The target is a universal stress protein from Halobacteria, possibly one domain of a longer chain, in a family widely linked to survival under stress. The binder is a minibinder of 93 residues. Structures and binding effects alike are computed here; nothing has been measured.

Target sequence: MYDRILVPTDGSDCADLAVEHAINLADQYDAELHVLSVVDARDVSHSAPAISPQQVEQTLRERAESVVSDVADRAKDAGVADVVTAIEPGVPDDVVVDYASENDCDLIVMGTHGRTGLERYLLGSVTERTVRRSDVPVLTVRSHEEEAEEE

Starting binder sequence: RDEDLEKALEEILKRLKKLLKDKDVPVYAQFRDFEGPDGDKIGLVIISASNLKAEEFDLIINRDKFFSEPELLEEQIRKPRDLFFQLLELLLQ

Folding the sequences together gives this model.
């Protein structure tokens, strides 16, 4: 049914919920799981002035490597045969949509980060922008704890 | 065009609700318009389930990407529908 599933992750609890379900789906469909972490260019620009931008970027990239490696290990332990990890710099929604297109992913699985009261279905600025631009279905996952705190 | 889309999705939702009636799982489908950065509207189809107190799922489909050929409408949404069905089965375990 689905052949290549993309799960973006930043290591947050929100993303981990999505990761759990993306792993289950990849195992059930015998699909390739793509685990993507985005190094946000805005985080590099707004880091403390005592550290060079290159040192900040390297630190963020090393953290991203740890995040995707941990998810890949969990996926393999759960029985997913094909796991691809990727780390890309850029604006998160742009990177996610571009990655899915370039790698022929046919499903995007995301956790919601919704902290605005604007729309309950699209609860994170990254998720909202991803859904608007996506050529493939986007599955969002959220918990009651996050739902109870949102407007 | 939007009327044809609404009729097809209502038919599919009706079939889904019938299949899920004995499992007491609410399933919703919505058409939502969002204003894009340039002021244009972007149509979305959203299929939702909320049968677990800890987790809720929304399957979101860009209308213009998936419903470009109205005569093939049911075929174009079969794959996302079947995904949502499988998710619901996993949630009920």
């Amino acid at each position: 049914m689905y052949d290549r599933i993309l799960v973006p992750t930043d290591g947050s609890d929100c993303a981990d919920l999505a990761v759990e379900h993306a792993i289950n789906l990849a195992d059930q469909y015998d699909a390739e799981l793509h685990v993507l972490s985005v190094v946000d260019a805005r985080d590099v620009s707004h880091s403390a002035p005592a550290i060079s931008p290159q040192q900040v970027e390297q630190t963020l990239r090393e953290r991203a490597e740890s995040v995707v490696s941990d998810v890949a290990d969990r996926a393999k332990d759960a029985g997913v045969a094909d796991v691809v990890t990727a780390i890309e710099p850029g604006v998160p929604d742009d990177v996610v949509v571009d990655y899915a297109s370039e790698n022929d992913c046919d499903l995007i699985v995301m956790g919601t980060h919704g902290r605005t009261g604007l729309e309950r279905y699209l609860l994170g600025s990254v998720t909202e922008r991803t859904v608007r631009r996506s050529d493939v279905p986007v599955l969002t996952v959220r918990s009651h704890e996050e739902e109870a705190e949102e407007e | 065009r939007d009327e044809d889309l609404e009729k097809a999705l209502e038919e599919i939702l009706k079939r889904l609700k019938k299949l899920l009636k004995d499992k007491d799982v609410p399933v919703y489908a919505q058409f939502r318009d969002f204003e894009g950065p340039d002021g244009d509207k972007i149509g979305l189809v959203i299929i939702s389930a909320s049968n677990l107190k800890a987790e809720e799922f929304d399957l979101i489909i860009n209308r213009d990407k998936f419903f470009s050929e109205p005569e093939l409408l049911e075929e174009q949404i079969r794959k996302p529908r079947d995904l949502f069905f499988q998710l619901l089965e996993l949630l009920l375990q």

The site centers on the target's strand from V138 to S143. The binder's third strand runs alongside it, pairing backbone to backbone at E56, D58 and I60, with A54 continuing the pairing to H144. Between those polar links, F57 and L59 reach L139, and F57 also meets H21 and V141. Around this core, the binder's second helix covers M1, Y2, L25 and Y29 of the target, while its first two strands face the stretch from Y121 to R132. The rim is charged: E56 bridges to R142, and K65 to D135.

The first variant is F34Y. In the starting design F34, on strand 1, rests against L122 of the target. The swap is predicted to leave binding about level, so the working design keeps F34. Y34 shifts its contact to L123 and E128. It retains an aromatic ring, which probably explains why so little changes.

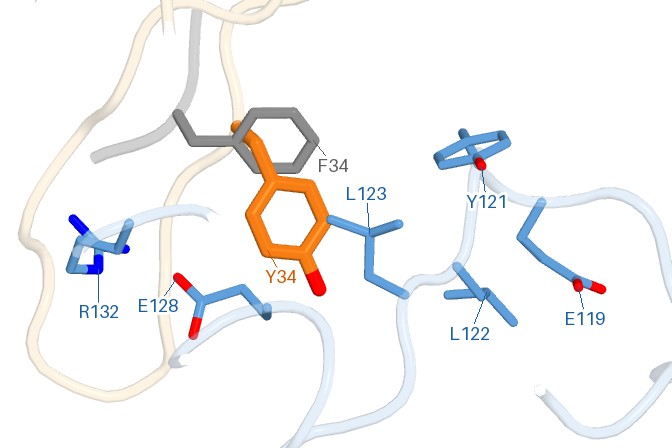
F34Y on the binder, with the old side chain in gray, the new one in orange and target residues including L122, L123 and E128 in blue. Dashes in these pictures mark polar contacts in a single prediction; the discussion ignores those that don't recur across predictions.

Next come three swaps together: R32F, F34H and E56I. Beforehand R32 touches Y121, F34 touches L122, and E56 pairs with R142 through both its backbone and a salt bridge, also contacting H144. The combination is predicted to impair binding severely, and the working design stands. The model finds no dependable placement for it, so there are no new contacts to interpret. Losing the negative charge opposite R142 is a plausible contributor, but the three swaps can't be separated here.

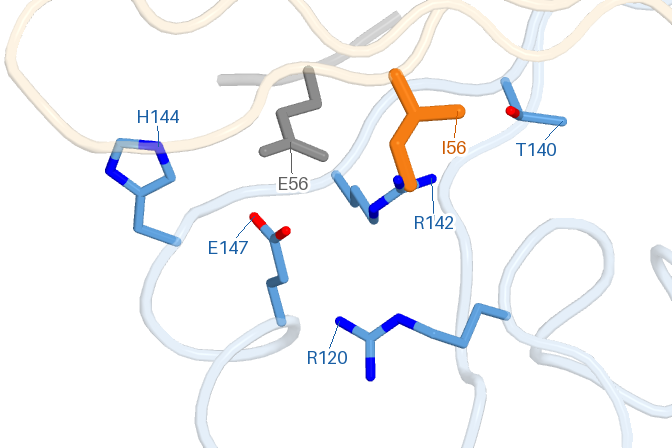
E56I laid onto the earlier design's pose, near R142 and H144 of the target.

F66Y changes the loop after strand 3, where F66 lies against D135, V136 and P137. This variant outperforms the working design in silico and replaces it, so Y66 is carried forward. Y66 stays against V136 and P137 but no longer touches D135. Elsewhere D40 gains a backbone hydrogen bond to R132, while K65 loses its salt bridge with D135. Tyrosine keeps the ring against proline and adds a polar group, which may suit this mixed surface better.

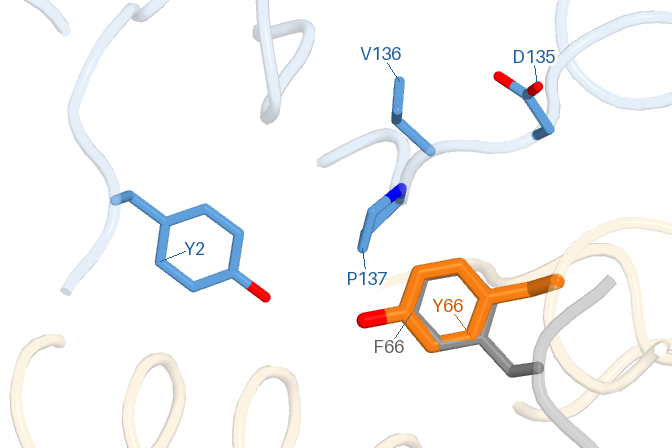
F66Y beside D135, V136 and P137 of the target.

K65R tests the neighboring loop residue. K65 lies along R133, S134 and D135. Arginine is expected to bind about as well as lysine, and K65 stays. R65 touches the same three residues, forms a salt bridge with D135 and hydrogen-bonds to the backbone of R133, but R32 loses its salt bridge with E119. Both side chains are positive, so an even result is unsurprising; the local gain may be offset by the loss at R32.

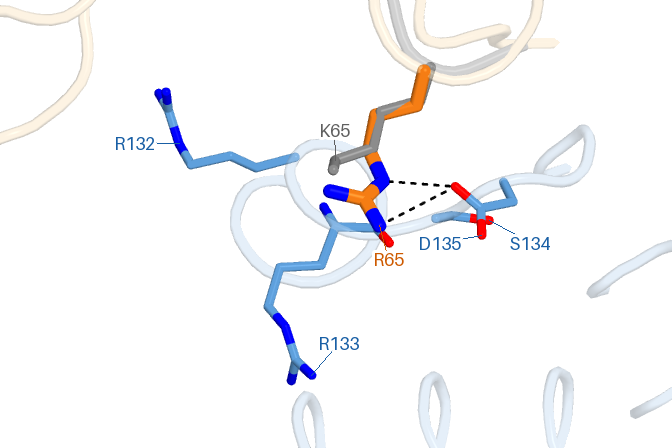
K65R beside R133, S134 and D135 of the target.

A54S sits in the loop leading into strand 3, where A54 pairs with the backbone of H144 and touches its side. The serine variant is predicted to improve binding, and S54 joins the working design. The backbone pairing survives, though the side contact with H144 goes. On helix 2, K79 now meets M1, L83 meets Y29 and L90 meets Q28. A small polar side chain may suit this polar edge, but S54 itself shows no new bond that would account for the gain.

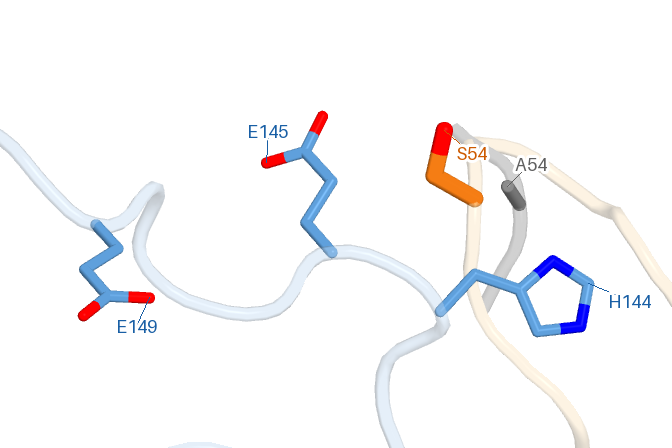
A54S near H144 and E145 of the target.

F34Y returns, now with Y66 and S54 in place. F34 here contacts E119, L122, L123 and E128. This time the swap underperforms in silico, and phenylalanine stays. Y34 keeps L123 and E128 but gives up E119 and L122, and R32 loses its salt bridge with E119. A polar hydroxyl offers little to the leucines, which may be why tyrosine gains nothing in either background.

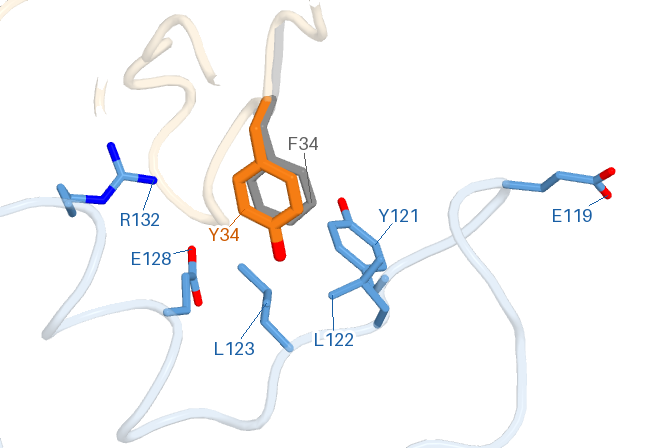
F34Y in the updated design, near E119, L122, L123 and E128 of the target.

L52K alters the end of strand 2, where L52 has no steady contact with the target. The variant is expected to be a weaker binder, so L52 remains. K52 finds no partner either. D40 loses its backbone bond to R132 and D58 its bond to Y121, while L44 gains V131. These distant changes don't clearly explain the result; trading a greasy side chain for a charged one may disturb the binder itself.

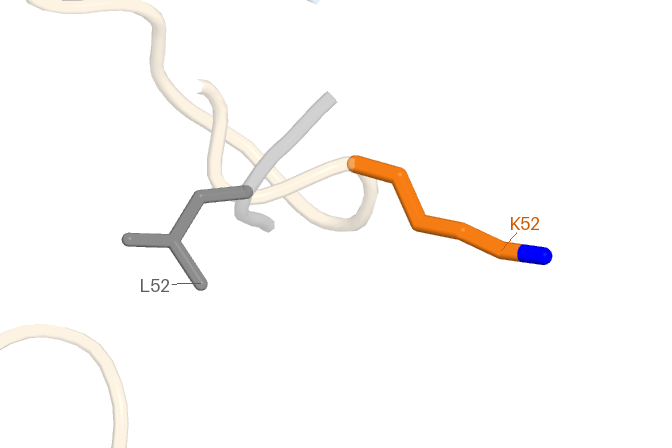
L52K, with the old binder laid onto the new pose and no target residue close enough to be drawn.

E55L is on strand 3. E55 touches L17 and hydrogen-bonds to H21, but also lies near E20, another negative charge. Alone, the swap is predicted to impair binding, and E55 is kept. L55 still meets L17 without the unfavorable charge pairing, yet the bond to H21 is gone, as are F34's contact with E119 and D40's bond to R132. The lost polar contacts may outweigh the relief from E20.

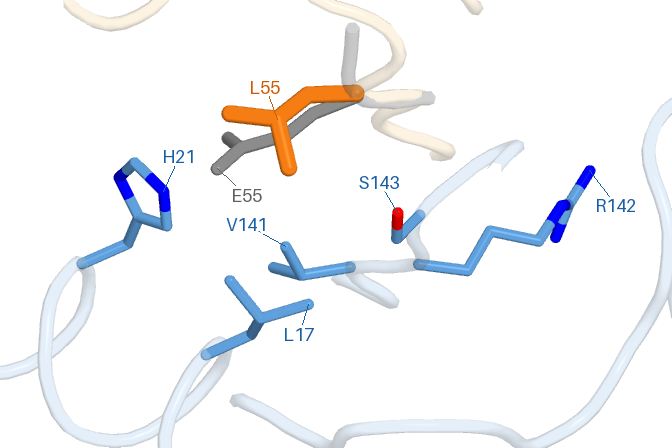
E55L near L17, H21 and S143 of the target.

F84Y is a helix 2 variant. F84 only grazes L139. Tyrosine makes for a weaker binder by prediction, and the working design is unchanged. Y84 has no steady target contact, and nearby Q86 no longer touches Q28. The added hydroxyl is probably a poor match for a position facing leucine, though the contact at stake is small.

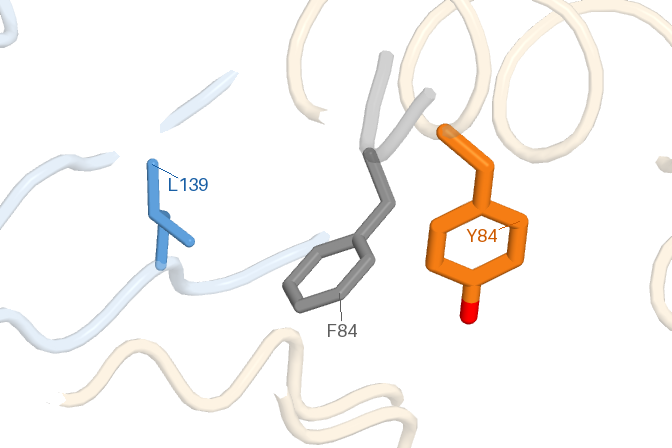
F84Y near L139 of the target.

Another variant combines P37E, E55L and Q86L. P37, in the loop between the first two strands, touches L123; E55 has the contacts described above; Q86, on helix 2, lies against Q28 and Y29. Together they are predicted to improve binding, and all three enter the working design. E37 touches nothing on the target, L55 meets L17 and S143, and L86 keeps both Q28 and Y29. R32 loses its bridge to E119, and F34 loses E119 and L122. Extra greasy surface at L86 may help, but no variant isolates it. Since E55L alone does worse in this same background, the gain can't be credited to that swap by itself.

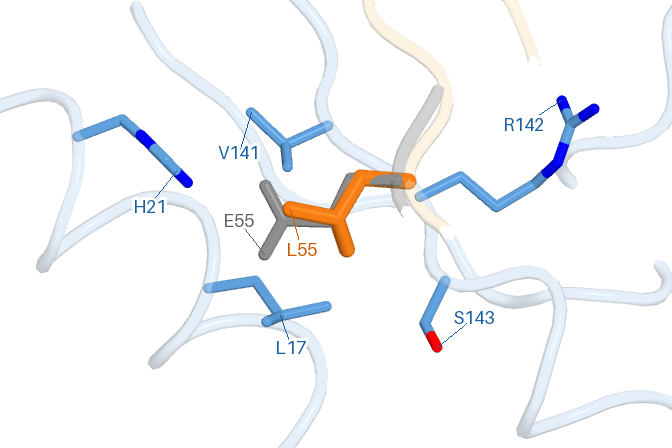
E55L from the combined variant, near L17, H21 and S143 of the target.

D40P replaces a strand 2 residue whose backbone hydrogen-bonds to R132. Binding is predicted to suffer badly, so D40 stays. P40 has no steady contact and the whole pose shifts: I42 leaves R132, D58 loses its backbone bond to T140, and N62 loses its bond to the backbone of V131. Proline is rigid and lacks the usual backbone N–H, so it is likely a poor fit within this strand.

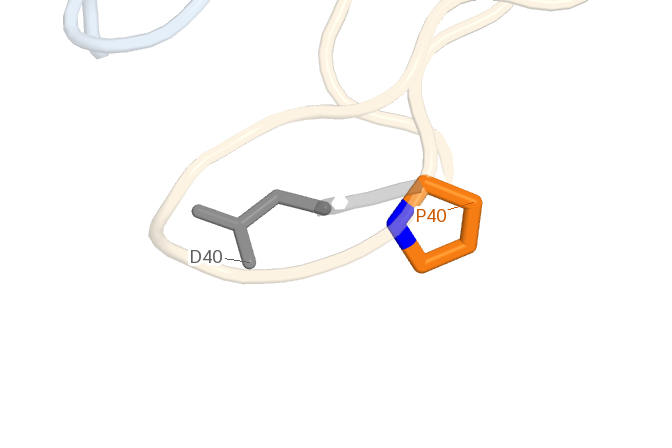
D40P, with the old binder laid onto the new pose and no target residue close enough to be drawn.

D38F puts a large ring in the same loop region, where D38 has no steady partner. Although F38 gains contact with R132, the variant is expected to be a much weaker binder, and D38 is retained. D40 loses its backbone bond to R132, and L87 moves off H21 onto L25. The bulky ring may gain its one contact at the expense of its surroundings.

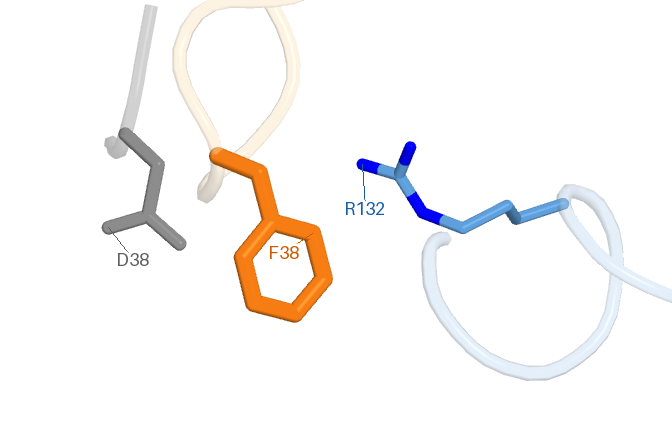
D38F beside R132 of the target.

D82Y brings a ring to helix 2, where D82 just brushes Y29. In silico the variant falls far short of the working design, which keeps D82. Y82 makes only fleeting contact with M1 and Y29, while D58 loses its backbone bond to T140 and L87 its contact with H21. The larger side chain perhaps crowds this edge without earning a firm contact of its own.

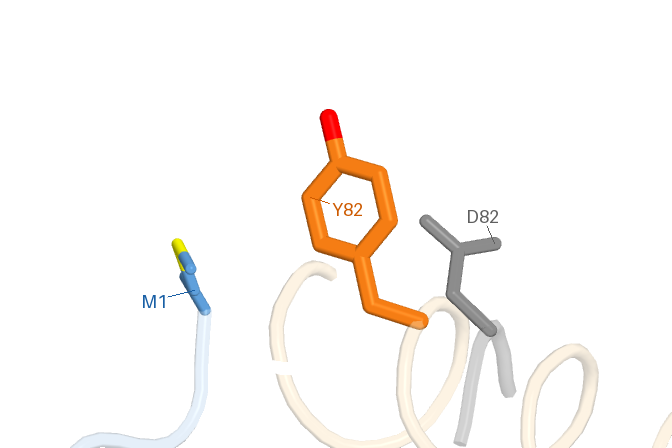
D82Y near M1 of the target.

L52K is tried again, now alongside E37, L55 and L86. L52 still has no steady target contact. The predicted loss is large this time, and leucine stays. K52 merely skims H144; K79 gains a backbone bond to Y2, but D58 loses its bond to T140 and L90 its contact with Q28. As before, the contacts at position 52 don't explain the drop, though a strain within the binder remains possible.

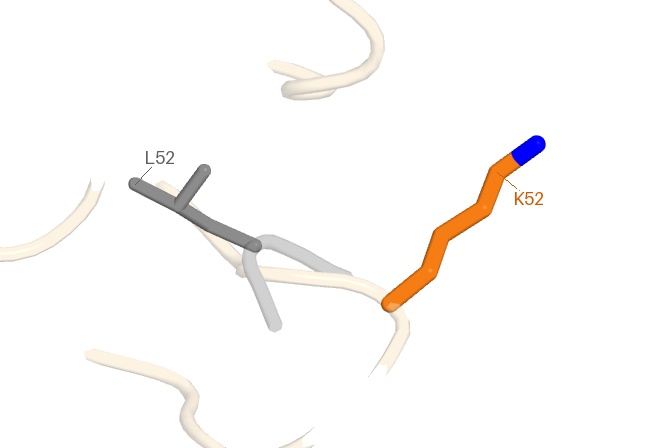
L52K in the updated design, with the old binder laid onto the new pose and no target residue close enough to be drawn.

Y28E changes a strand 1 residue without a steady target contact. Predicted binding is about the same, and Y28 stays. E28 also lacks a partner. D40 loses its backbone bond to R132, so that bond alone seems not to decide the outcome. With no lasting contact at position 28 in either form, a near-neutral result is reasonable.

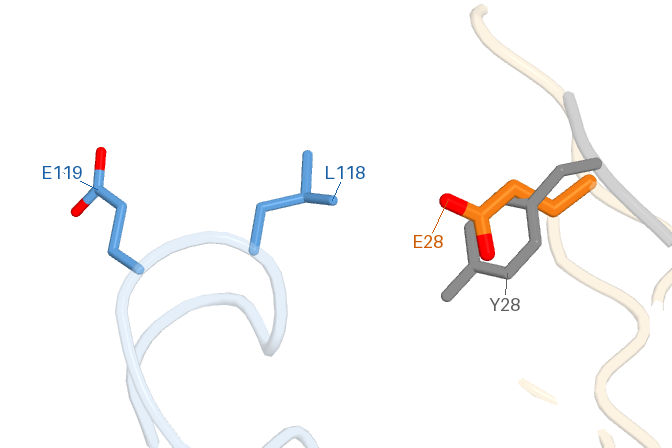
Y28E near L118 and E119 of the target.

L59D goes to the middle of strand 3, where L59 lies against L139. The swap is predicted to impair binding drastically, and L59 is kept. No reliable arrangement emerges from the model, so D59 can't be assigned contacts. A negative charge is a poor replacement for leucine against a greasy partner, which probably underlies the failure.

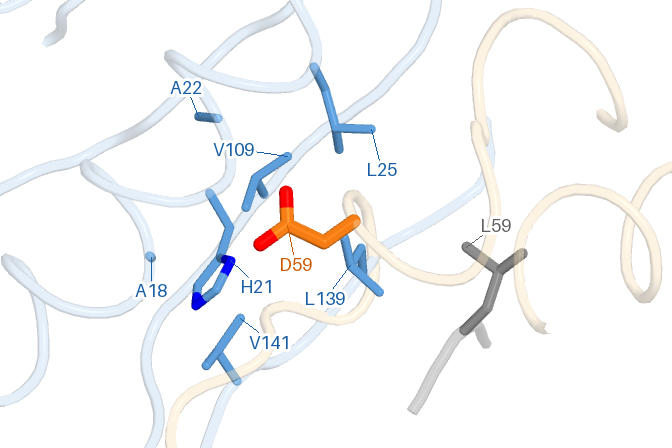
L59D laid onto the earlier design's pose, near L25, L139 and V141 of the target.

E56L removes the strand 3 glutamate that bridges to R142, hydrogen-bonds to H144 and pairs with R142 through its backbone. It is expected to bind far more weakly, and E56 remains. Again the modelled complex has no trustworthy pose. Leucine can't replace the charge opposite R142, a likely reason for the collapse.

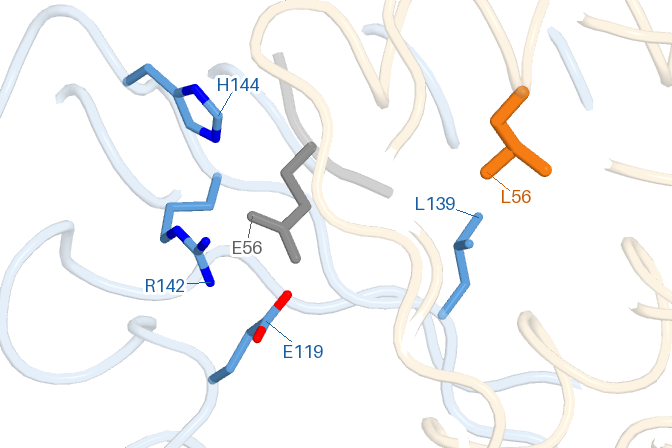
E56L laid onto the earlier design's pose, near R142 and H144 of the target.

The overall best is therefore the working design with P37E, A54S, E55L, F66Y and Q86L, predicted to bind far better than the starting design.

Final binder sequence: RDEDLEKALEEILKRLKKLLKDKDVPVYAQFRDFEGEDGDKIGLVIISASNLKSLEFDLIINRDKYFSEPELLEEQIRKPRDLFFLLLELLLQ

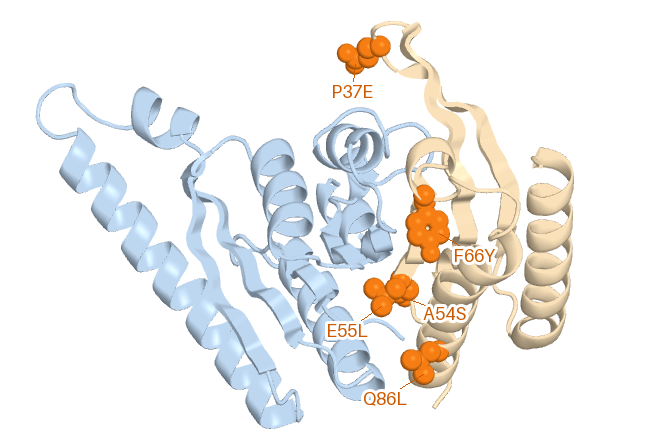
The whole final complex, with the target in pale blue, the binder in pale orange and the side chains that differ from the start as orange spheres.

What this target wants, as far as the predictions show, is a strand laid along V138 to H144 with side chains matched to each neighbor. They favor glutamate at 56 opposite R142: leucine there fails alone, and isoleucine fails within a combination. They favor leucine at 59 against L139, where aspartate fails. F57 and I60 also line this core, but neither is tested. Serine is favored at 54, while leucine at 55 helps only in company with P37E and Q86L.

On helix 2, the predictions favor greasy side chains facing Y2, L25 and Y29, including L83 and L86, though L86 is never tested alone. Phenylalanine is preferred over tyrosine at 84, and D82 over a bulky ring. Around the rim, they favor tyrosine at 66 beside P137, a positive charge at 65 near D135, and phenylalanine at 34, where tyrosine is at best neutral.

Things to avoid are proline at 40, a large ring at 38 and lysine at 52, even though position 52 has no steady target contact. Position 28 appears tolerant, at least of glutamate. The broader lesson is to protect the paired strand and its charge match first, then refine the edges, and to judge each new contact against those lost elsewhere.